Scientist: The target is YlbF from Anaerobranca, a bacterial regulator of the YheA/YmcA family that helps control sporulation, competence and biofilm formation. The binder is an antibody Fv, with a heavy chain (HC) and a light chain (LC), each numbered sequentially.
Target sequence: MNIYDKAYELAKSLKELPEYKEYQRLAEIIKKDSNTLEILLDFRKKNYEIQKMQLAGKTVDPKKIEEGKKLYEIIKLNKYANDFLAMEYRLGKIILDLQRILGESIKMEFPVEDITH
Starting binder sequences: VH: EVQLQESGPSLVKPSQTLSLTCSVTGDPRNIYYWSWIRKFPGNKLEYMGYIVQSGTTGYHPSLKSRISITRDTSKNQYYLQLNSVTTEDTATYYCASGRSRVWGAGTTVTVSS VL: DIVLTQSPATLSVTPGDSVSLSCRASQSVGAFLHWYQQKSHESPRLLIKYADILESGIPSRFSGSGSGTDFTLSINSVETEDFGMYFCQQVDQNPRTFGGGTKLEIK

The predicted pose of the binder on its target:
């Protein structure tokens, strides 16, 4: 079996994860409630703005950080929004674990220093 | 940034269907849903409903039997249809971007014989 | 439906005054309340979201406070451009509902 056949099998397995199924179920509920959708989108926009500045090495405006914290507290008041973000976080961890497994499986000859240090 | 502009008839007869178009210009990439709101004489505002990018809609319960919100993605246009109008539907109608909360300029519709 | 009662209906002030506008909900809406400004012949503009979060681009003289059933929009040192209508909106329960508005006018 070639490596790409196995990769497609893994992708199929990811779609069967309880975390992914719950993530999709919550997404459909949230689409039917514009109030919940609005909270999530406000939070995502603010986080994107903050992350963009951090990646560019810029000082993040303290007002943006405070707004992000307030929006997160608002999220926690809404069960579906909160549960959706929790599933998203868990899926993200699974993806990172898979990336780590693949990276650790291949020994790179003549390694380059880790630039994240 | 996006800009929204409502268009349609300013006068509609009772029992007919009110049809309005929301035309979107600018960059809509970060906008996931669109709303219709109306303002009655006397400054009373009513949230009529919305459409999500995927086509899912939600409507005010009092309008559910006669409202339809649709989208033409190829034209960047959003539509409001309100069936069986009465003089009580006389209002200024706005479309709005839900997430950015950008509102159109509004279009005034009078329902009369 | 959740009813929002705004008071006063009209508020007459001189530029430079500081003012507070009230919005009272018929039942708790938590922090799920927005404030809008609408000037004559213009569309509404979002000022405050979720009771006390200032929208980007809105002057810092605007602020919001409150939770549950009692909410306040404050304008510190009113400017001539601030005259117009102010509406609160609850986004806790469907349908979303608006208050009847407060007109801010020059004395």
């Amino acid at each position: 079996m070639n490596i790409y056949d196995k990769a497609y099998e893994l992708a199929k397995s990811l779609k069967e994860l309880p975390e992914y199924k719950e993530y999709q179920r919550l997404a459909e509920i949230i689409k039917k409630d514009s109030n919940t959708l609005e909270i999530l989108l406000d939070f995502r926009k603010k986080n994107y703005e903050i992350q963009k500045m951090q990646l560019a090495g810029k000082t993040v405006d303290p007002k943006k950080i405070e707004e992000g914290k307030k929006l997160y507290e608002i999220i926690k008041l809404n069960k579906y929004a909160n549960d959706f973000l929790a599933m998203e976080y868990r899926l993200g961890k699974i993806i990172l674990d898979l990336q780590r497994i693949l990276g650790e499986s291949i020994k790179m000859e003549f390694p380059v220093e880790d630039i994240t240090h | 940034e996006v800009q929204l502009q409502e268009s349609g008839p300013s006068l509609v007869k009772p029992s007919q269907t009110l049809s309005l178009t929301c035309s979107v210009t600018g960059d809509p990439r970060n906008i996931y849903y669109w709303s219709w709101i109306r303002k009655f004489p006397g400054n009373k505002l009513e949230y009529m409903g919305y459409i999500v990018q995927s086509g899912t809609t939600g409507y005010h319960p009092s309008l559910k039997s006669r409202i339809s919100i649709t989208r033409d993605t190829s034209k960047n246009q959003y539509y409001l249809q309100l069936n069986s109008v009465t003089t009580e539907d006389t209002a200024t109608y706005y479309c709005a971007s839900g997430r950015s909360r950008v509102w159109g300029a509004g279009t005034t519709v009078t329902v009369s014989s | 439906d959740i009813v929002l009662t705004q008071s006063p209906a009209t508020l007459s002030v001189t530029p430079g005054d500081s003012v507070s506008l009230s919005c009272r909900a018929s039942q708790s809406v938590g922090a799920f309340l927005h404030w809008y400004q609408q000037k004559s012949h213009e569309s509404p503009r979002l000022l405050i979201k979720y009771a006390d979060i200032l929208e980007s681009g809105i002057p810092s003289r605007f602020s919001g406070s409150g939770s549950g059933t009692d909410f306040t929009l404050s304008i510190n040192s009113v400017e001539t451009e601030d005259f117009g209508m102010y509406f609160c909106q609850q986004v806790d329960q469907n349908p979303r509902t608006f208050g009847g508005g407060t007109k801010l006018e020059i004395k």
What does the binding site look like?

Colleague: It is mostly helical, with a greasy center and charged surroundings. The target's Leu37, Leu41, Leu71, Ile74 and Leu77 offer nonpolar surface, while Lys31, Glu38, Asp42 and Lys70 offer charge. In the starting model, HC Tyr32 and Tyr33 pack around Leu41, and HC Tyr50 hydrogen-bonds to the backbone of Lys31, Lys32 and Asp33. LC Phe32 and Tyr50 cover the Ile74 side, LC Asp52 pairs with Lys70, and LC Arg96 pairs with Glu38. All structures here are computed, and each outcome is a predicted change in binding, not a measurement.

Scientist: Trial 1 puts glycine in place of HC Tyr33, in CDR-H1. How does it compare with the parent, which is the starting design?

Colleague: It is predicted to bind far worse, so the parent stays. Tyr33 packs on the target's Leu37, Glu38 and Leu41. With glycine, the model settles on no reliable placement, so there are no new contacts to compare. A likely reason is that glycine has no side chain to cover those leucines.

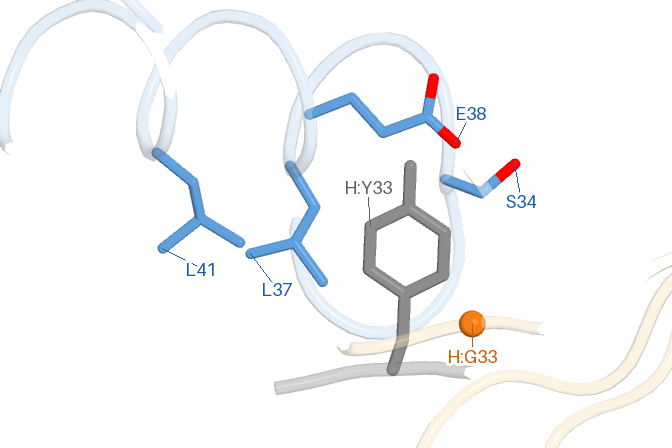
Glycine in place of HC Tyr33, near the target's Ser34, Leu37, Glu38 and Leu41, with the old side chain gray, the new one orange and target residues blue. Here and below, any dashes link polar atoms that lie close in one sampled model; a bond that most other predictions lack is treated as absent in the text.

Scientist: Trial 2 turns to CDR-L2, with glutamine in place of LC Tyr50. What happens?

Colleague: This mutation underperforms the parent in silico by a wide margin and is dropped. Tyr50 packs on the target's Ile39, Asp42, Leu71 and Ile74, and hydrogen-bonds to Asp42. The glutamine variant has no trustworthy modelled pose. Glutamine is polar but lacks an aromatic ring, which probably suits this largely nonpolar patch poorly.

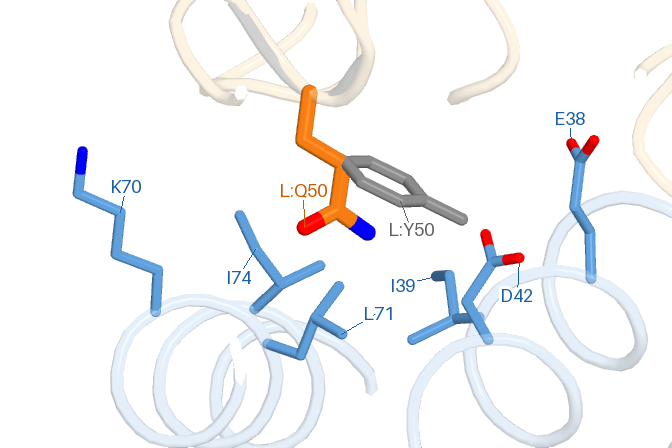
Glutamine in place of LC Tyr50, laid onto the earlier design's pose, with the target's Glu38, Ile39, Asp42, Lys70, Leu71 and Ile74.

Scientist: Trial 3 makes two mutations in CDR-L1: glutamine in place of LC Gly30 and leucine in place of LC Ala31. Do they help?

Colleague: Together they come out ahead in the prediction, and both carry forward into a new parent. Before, Gly30 has no lasting contact with the target and Ala31 only grazes Ile74. Now Gln30 packs on Leu77, and Leu31 packs on Ile74 and Leu77. The larger side chains plausibly cover more of this nonpolar edge, though the pair can't be split into separate contributions.

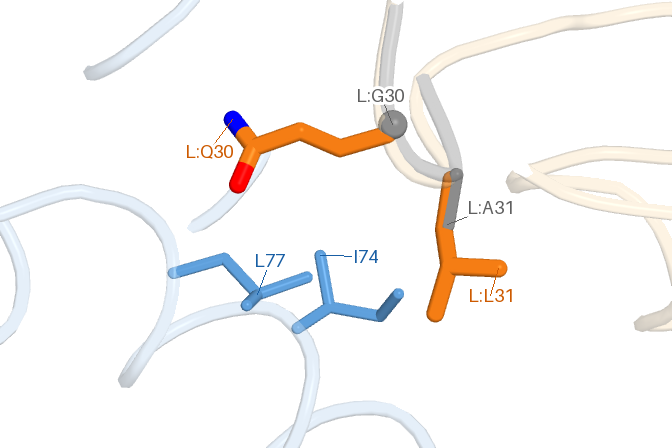
Glutamine in place of LC Gly30 and leucine in place of LC Ala31, with the target's Ile74 and Leu77.

Scientist: Trial 4 returns to CDR-L2, with isoleucine in place of LC Tyr50. Does a nonpolar side chain work there?

Colleague: No, the prediction puts it far behind the parent, which is kept. The tyrosine's packing on Ile39, Asp42, Leu71 and Ile74 disappears, along with its hydrogen bond to Asp42. Isoleucine packs on the target's Leu41 instead, in a different overall pose. It is greasy enough, but it has neither the ring nor the hydroxyl, and this spot seems to use both.

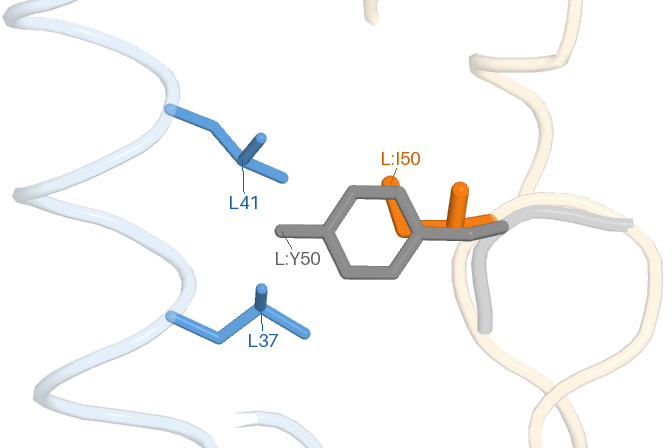
Isoleucine in place of LC Tyr50, with the old binder laid onto the new pose and the target's Leu37 and Leu41 drawn.

Scientist: Trial 5 reverses a charge in CDR-H3, with aspartate in place of HC Arg101. In the parent, that arginine forms salt bridges with the target's Glu38 and Asp42. What does the swap do?

Colleague: It is predicted to strengthen binding, so Asp101 joins the parent. That is surprising from the lost salt bridges alone, since Asp101 itself only brushes Lys45. Other basic residues take over the acids, however: HC Arg99 pairs with Asp42, LC Lys49 switches from Glu67 to Glu38, and LC His34 hydrogen-bonds to Glu38. That rearrangement may compensate for the loss, but it does not fully explain a gain.

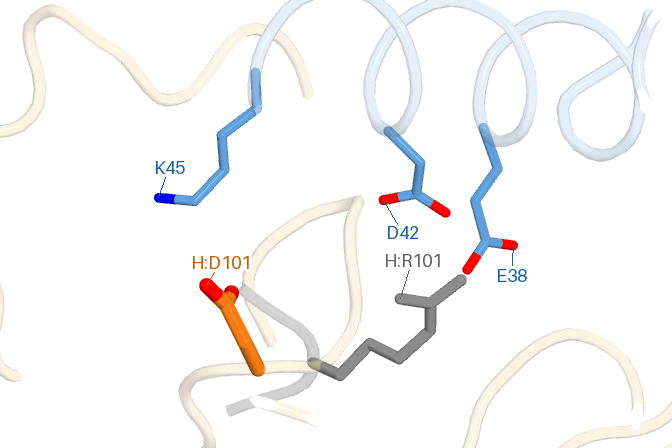
Aspartate in place of HC Arg101, with the target's Glu38, Asp42 and Lys45.

Scientist: Trial 6 pairs two tyrosines: one in place of HC Gly98, in CDR-H3, and one in place of LC Phe32, in CDR-L1. How do they fare?

Colleague: The pair is predicted to bind worse than the parent, and neither mutation is kept. On paper it gains contacts. Tyr98 packs on Glu38 and Leu41 and hydrogen-bonds to Asp42 and to the backbone of Leu41 and Asp42, where Gly98 hardly reaches Glu38. LC Tyr32 keeps the phenylalanine's packing on Ile39, Ile74 and Leu77 and adds a hydrogen bond to the backbone of Ile74. Among the losses is the LC His34 hydrogen bond to Glu38. The contacts don't account for the result, and the two mutations can't be judged apart.

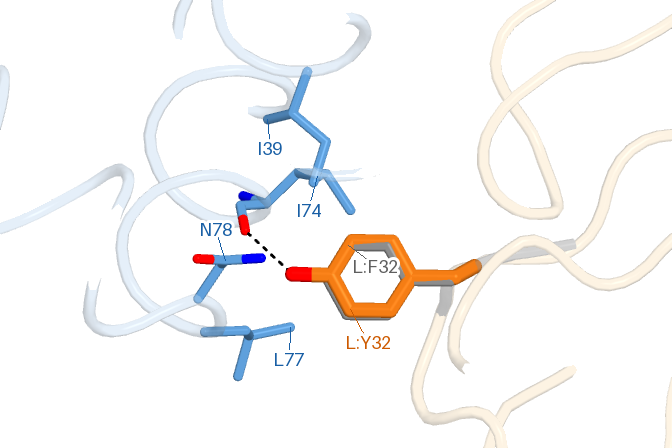
The LC half of the trial, tyrosine in place of LC Phe32, with the target's Ile39, Ile74, Leu77 and Asn78.

Scientist: Trial 7 changes CDR-L3 twice, with arginine in place of LC Val91 and tryptophan in place of LC Arg96. What is the verdict?

Colleague: Far weaker predicted binding than the parent, which remains unchanged. Val91 makes a hydrogen bond to the target's Asn35 through its own backbone. Arg96 hydrogen-bonds to Ser34 and Asn35 and forms a salt bridge with Glu38. No dependable pose emerges for the double variant. Tryptophan cannot replace arginine's positive charge, which may matter here, but the trial doesn't show which mutation does the harm.

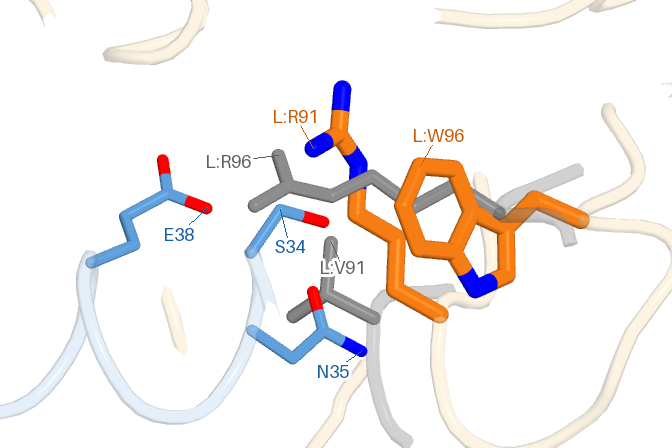
Arginine in place of LC Val91 and tryptophan in place of LC Arg96, with the target's Ser34, Asn35 and Glu38.

Scientist: Trial 8 puts tryptophan in place of LC Phe32, in CDR-L1, and leucine in place of LC Tyr50, in CDR-L2. Does that combination hold up?

Colleague: It falls far behind the parent in the prediction and is discarded. Phe32 packs on Ile39, Ile74 and Leu77, beside Tyr50 with its packing and its hydrogen bond to Asp42. The variant's placement is too uncertain to read contacts from. Leucine, like the isoleucine and glutamine tried at position 50, lacks tyrosine's ring and hydroxyl, so it may well contribute. The tryptophan's share is unknown.

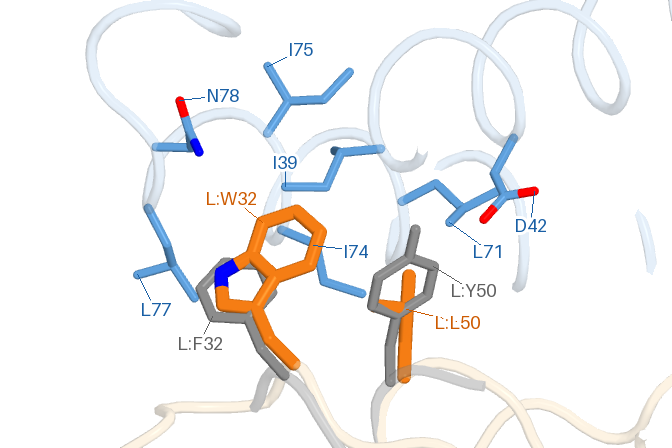
Tryptophan in place of LC Phe32 and leucine in place of LC Tyr50, laid onto the earlier design's pose, with target residues including Ile39, Asp42, Leu71, Ile74 and Leu77.

Scientist: Trial 9 revisits CDR-L1, with methionine in place of LC Leu31. Is there a difference?

Colleague: Essentially none: the two are predicted to bind about equally well, and the parent keeps its leucine. Leu31 packs on Leu77, while Met31 packs on both Ile74 and Leu77. Both side chains are nonpolar and similar in size, which probably makes them interchangeable here.

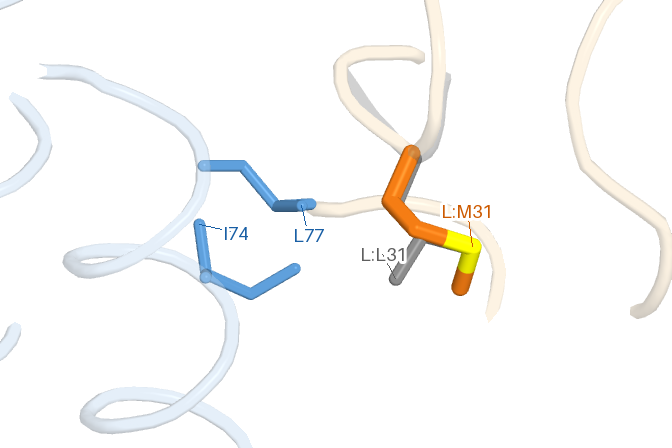
Methionine in place of LC Leu31, with the target's Ile74 and Leu77.

Scientist: Trial 10 moves to CDR-H2, with aspartate in place of HC Ser54. What does the negative charge do?

Colleague: The mutation outperforms the parent in silico, and Asp54 is carried forward. Ser54 only skims the target's Lys31, whereas Asp54 packs on it and forms a salt bridge. Opposite charges meeting is the likely reason. Elsewhere, LC Tyr50 gains a hydrogen bond to the backbone of Ile39, while LC Phe32 loses its packing on that residue.

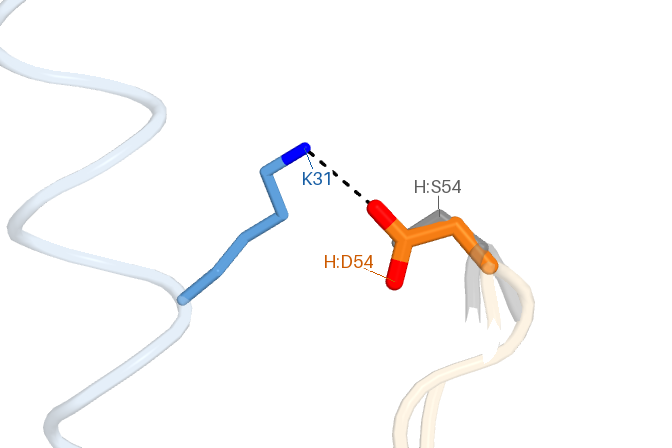
Aspartate in place of HC Ser54, with the target's Lys31.

Scientist: Trial 11 combines valine in place of HC Tyr33, in CDR-H1, with leucine in place of LC Arg96, in CDR-L3. How does that compare?

Colleague: The pair is predicted to weaken binding, so the parent stands. Val33 still packs on Ser34 and Leu37 and touches Glu38, but loses Leu41. Leu96 merely grazes Asn35, giving up the arginine's hydrogen bonds and its salt bridge with Glu38. HC Tyr50 also loses its hydrogen bonds to the backbone of Lys31 and Asp33. An uncharged leucine cannot pair with Glu38, a plausible part of the cost, but the two mutations remain entangled.

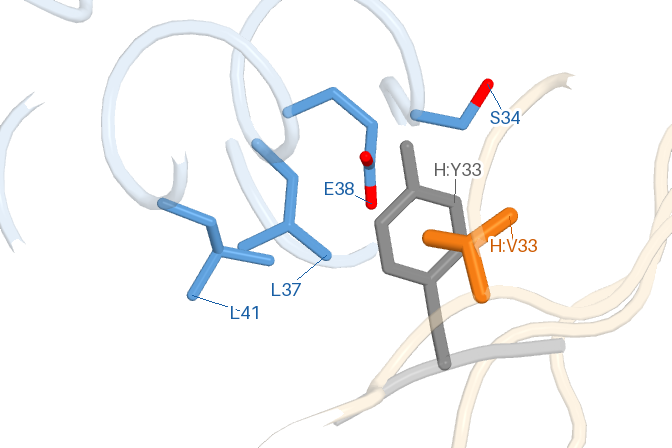
The HC half of the trial, valine in place of HC Tyr33, with the target's Ser34, Leu37, Glu38 and Leu41.

Scientist: Trial 12 tests size against charge in CDR-H2, with tryptophan in place of HC Asp54. Which does the prediction prefer?

Colleague: Charge. The tryptophan variant comes out behind the parent, and Asp54 stays. Trp54 still packs on Lys31 but cannot form the salt bridge, which probably costs it. HC Tyr50 also loses its hydrogen bonds to the backbone of Lys31 and Asp33.

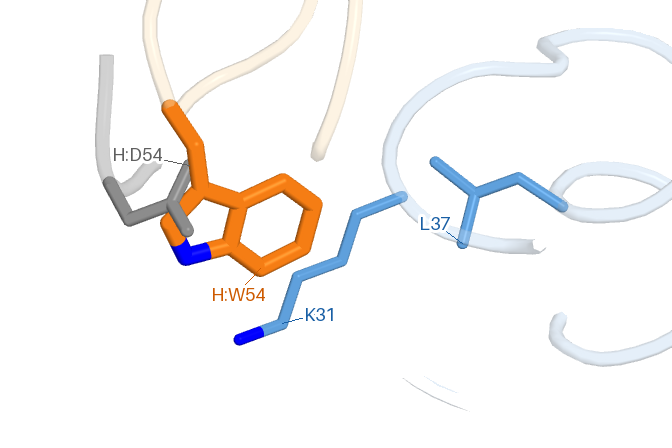
Tryptophan in place of HC Asp54, with the target's Lys31 and Leu37.

Scientist: Trial 13 puts threonine in place of HC Asn30, in CDR-H1. Does it register?

Colleague: Hardly. Predicted binding is about the same, and the parent is retained. Neither Asn30 nor Thr30 holds a steady contact with the target, which fits a neutral result.

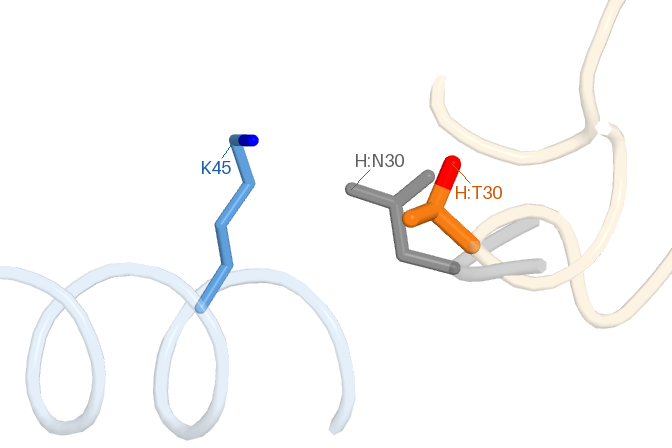
Threonine in place of HC Asn30, with the target's Lys45.

Scientist: Trial 14 puts glycine in place of HC Ser100, in CDR-H3, and aspartate in place of LC Arg96, in CDR-L3. What follows?

Colleague: Binding is predicted to be worse than the parent's, and both mutations are left out. Position 100 has no steady target contact before or after. Asp96 keeps a hydrogen bond to Asn35 but loses those to Ser34 and the salt bridge with Glu38. HC Arg99 shifts from Asp42 to Ser34. Placing a negative charge near Glu38 is probably unfavorable, though the glycine's effect isn't isolated.

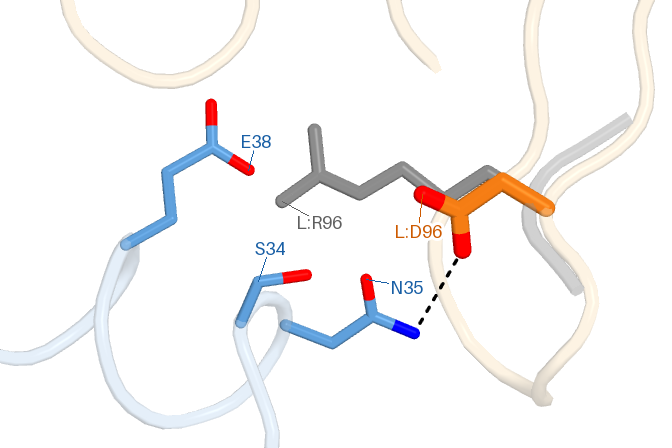
The LC half of the trial, aspartate in place of LC Arg96, with the target's Ser34, Asn35 and Glu38.

Scientist: Trial 15 changes LC Arg96 alone, with tyrosine in its place. What does that show?

Colleague: It is predicted to bind far worse, so the parent keeps Arg96. The pose changes, and Tyr96 makes no steady contact with the target. The arginine's hydrogen bonds to Ser34 and Asn35 and its salt bridge with Glu38 all go. Tyrosine can pack and hydrogen-bond, but it lacks the positive charge that Glu38 appears to favor.

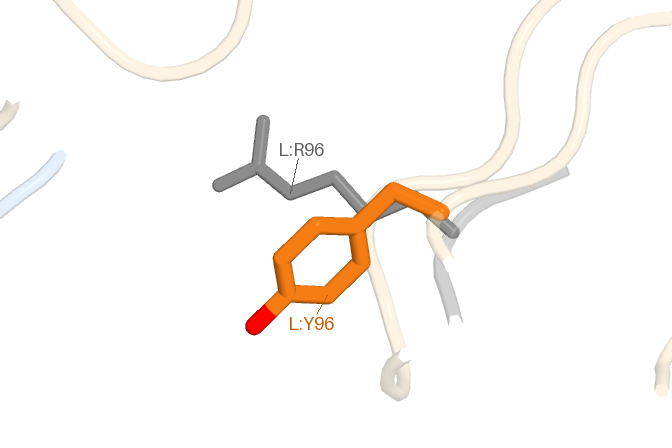
Tyrosine in place of LC Arg96, with the old binder laid onto the new pose and no target residue close enough to be drawn.

Scientist: Which design is the overall best?

Colleague: The parent that stands after trial 15. It carries HC Ser54Asp and Arg101Asp with LC Gly30Gln and Ala31Leu, and is predicted to bind far better than the starting design.
Final binder sequences: VH: EVQLQESGPSLVKPSQTLSLTCSVTGDPRNIYYWSWIRKFPGNKLEYMGYIVQDGTTGYHPSLKSRISITRDTSKNQYYLQLNSVTTEDTATYYCASGRSDVWGAGTTVTVSS VL: DIVLTQSPATLSVTPGDSVSLSCRASQSVQLFLHWYQQKSHESPRLLIKYADILESGIPSRFSGSGSGTDFTLSINSVETEDFGMYFCQQVDQNPRTFGGGTKLEIK

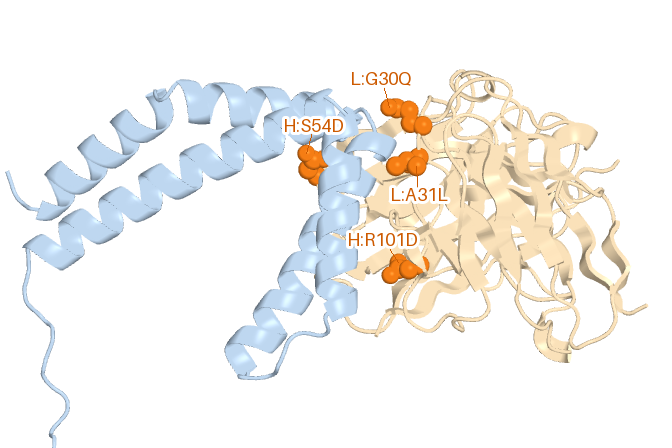
The whole final complex, with the target pale blue, the binder pale orange and the side chains that differ from the start shown as orange spheres.

Scientist: What does this target want from a binder?

Colleague: The predictions favor aromatic side chains over the greasy center. LC Tyr50 is the clearest case: glutamine and isoleucine each fail alone, and leucine fails in a pair. At HC Tyr33, glycine alone is far worse, and valine loses in a pair. LC Phe32 also packs well, but its replacements are only tried in combination.

Charge should match the target's. An acid at HC position 54 suits Lys31 better than serine or tryptophan does. Arginine at LC position 96 suits Glu38, Ser34 and Asn35. Tyrosine fails there alone, while tryptophan, leucine and aspartate all sit in losing pairs. At HC position 101, aspartate is preferred to arginine, for reasons that remain partly unclear.

At the edge near Ile74 and Leu77, LC Gln30 and Leu31 help as a pair, and methionine serves as well as leucine at 31. HC Tyr50 and LC Asp52 make sensible polar contacts in the model, but no trial changes them directly.

What to avoid is stripping the ring from LC Tyr50, shrinking HC Tyr33 to glycine, or giving up the positive charge at LC position 96. Extra contacts alone are no guarantee either, as the tyrosine pair in trial 6 shows.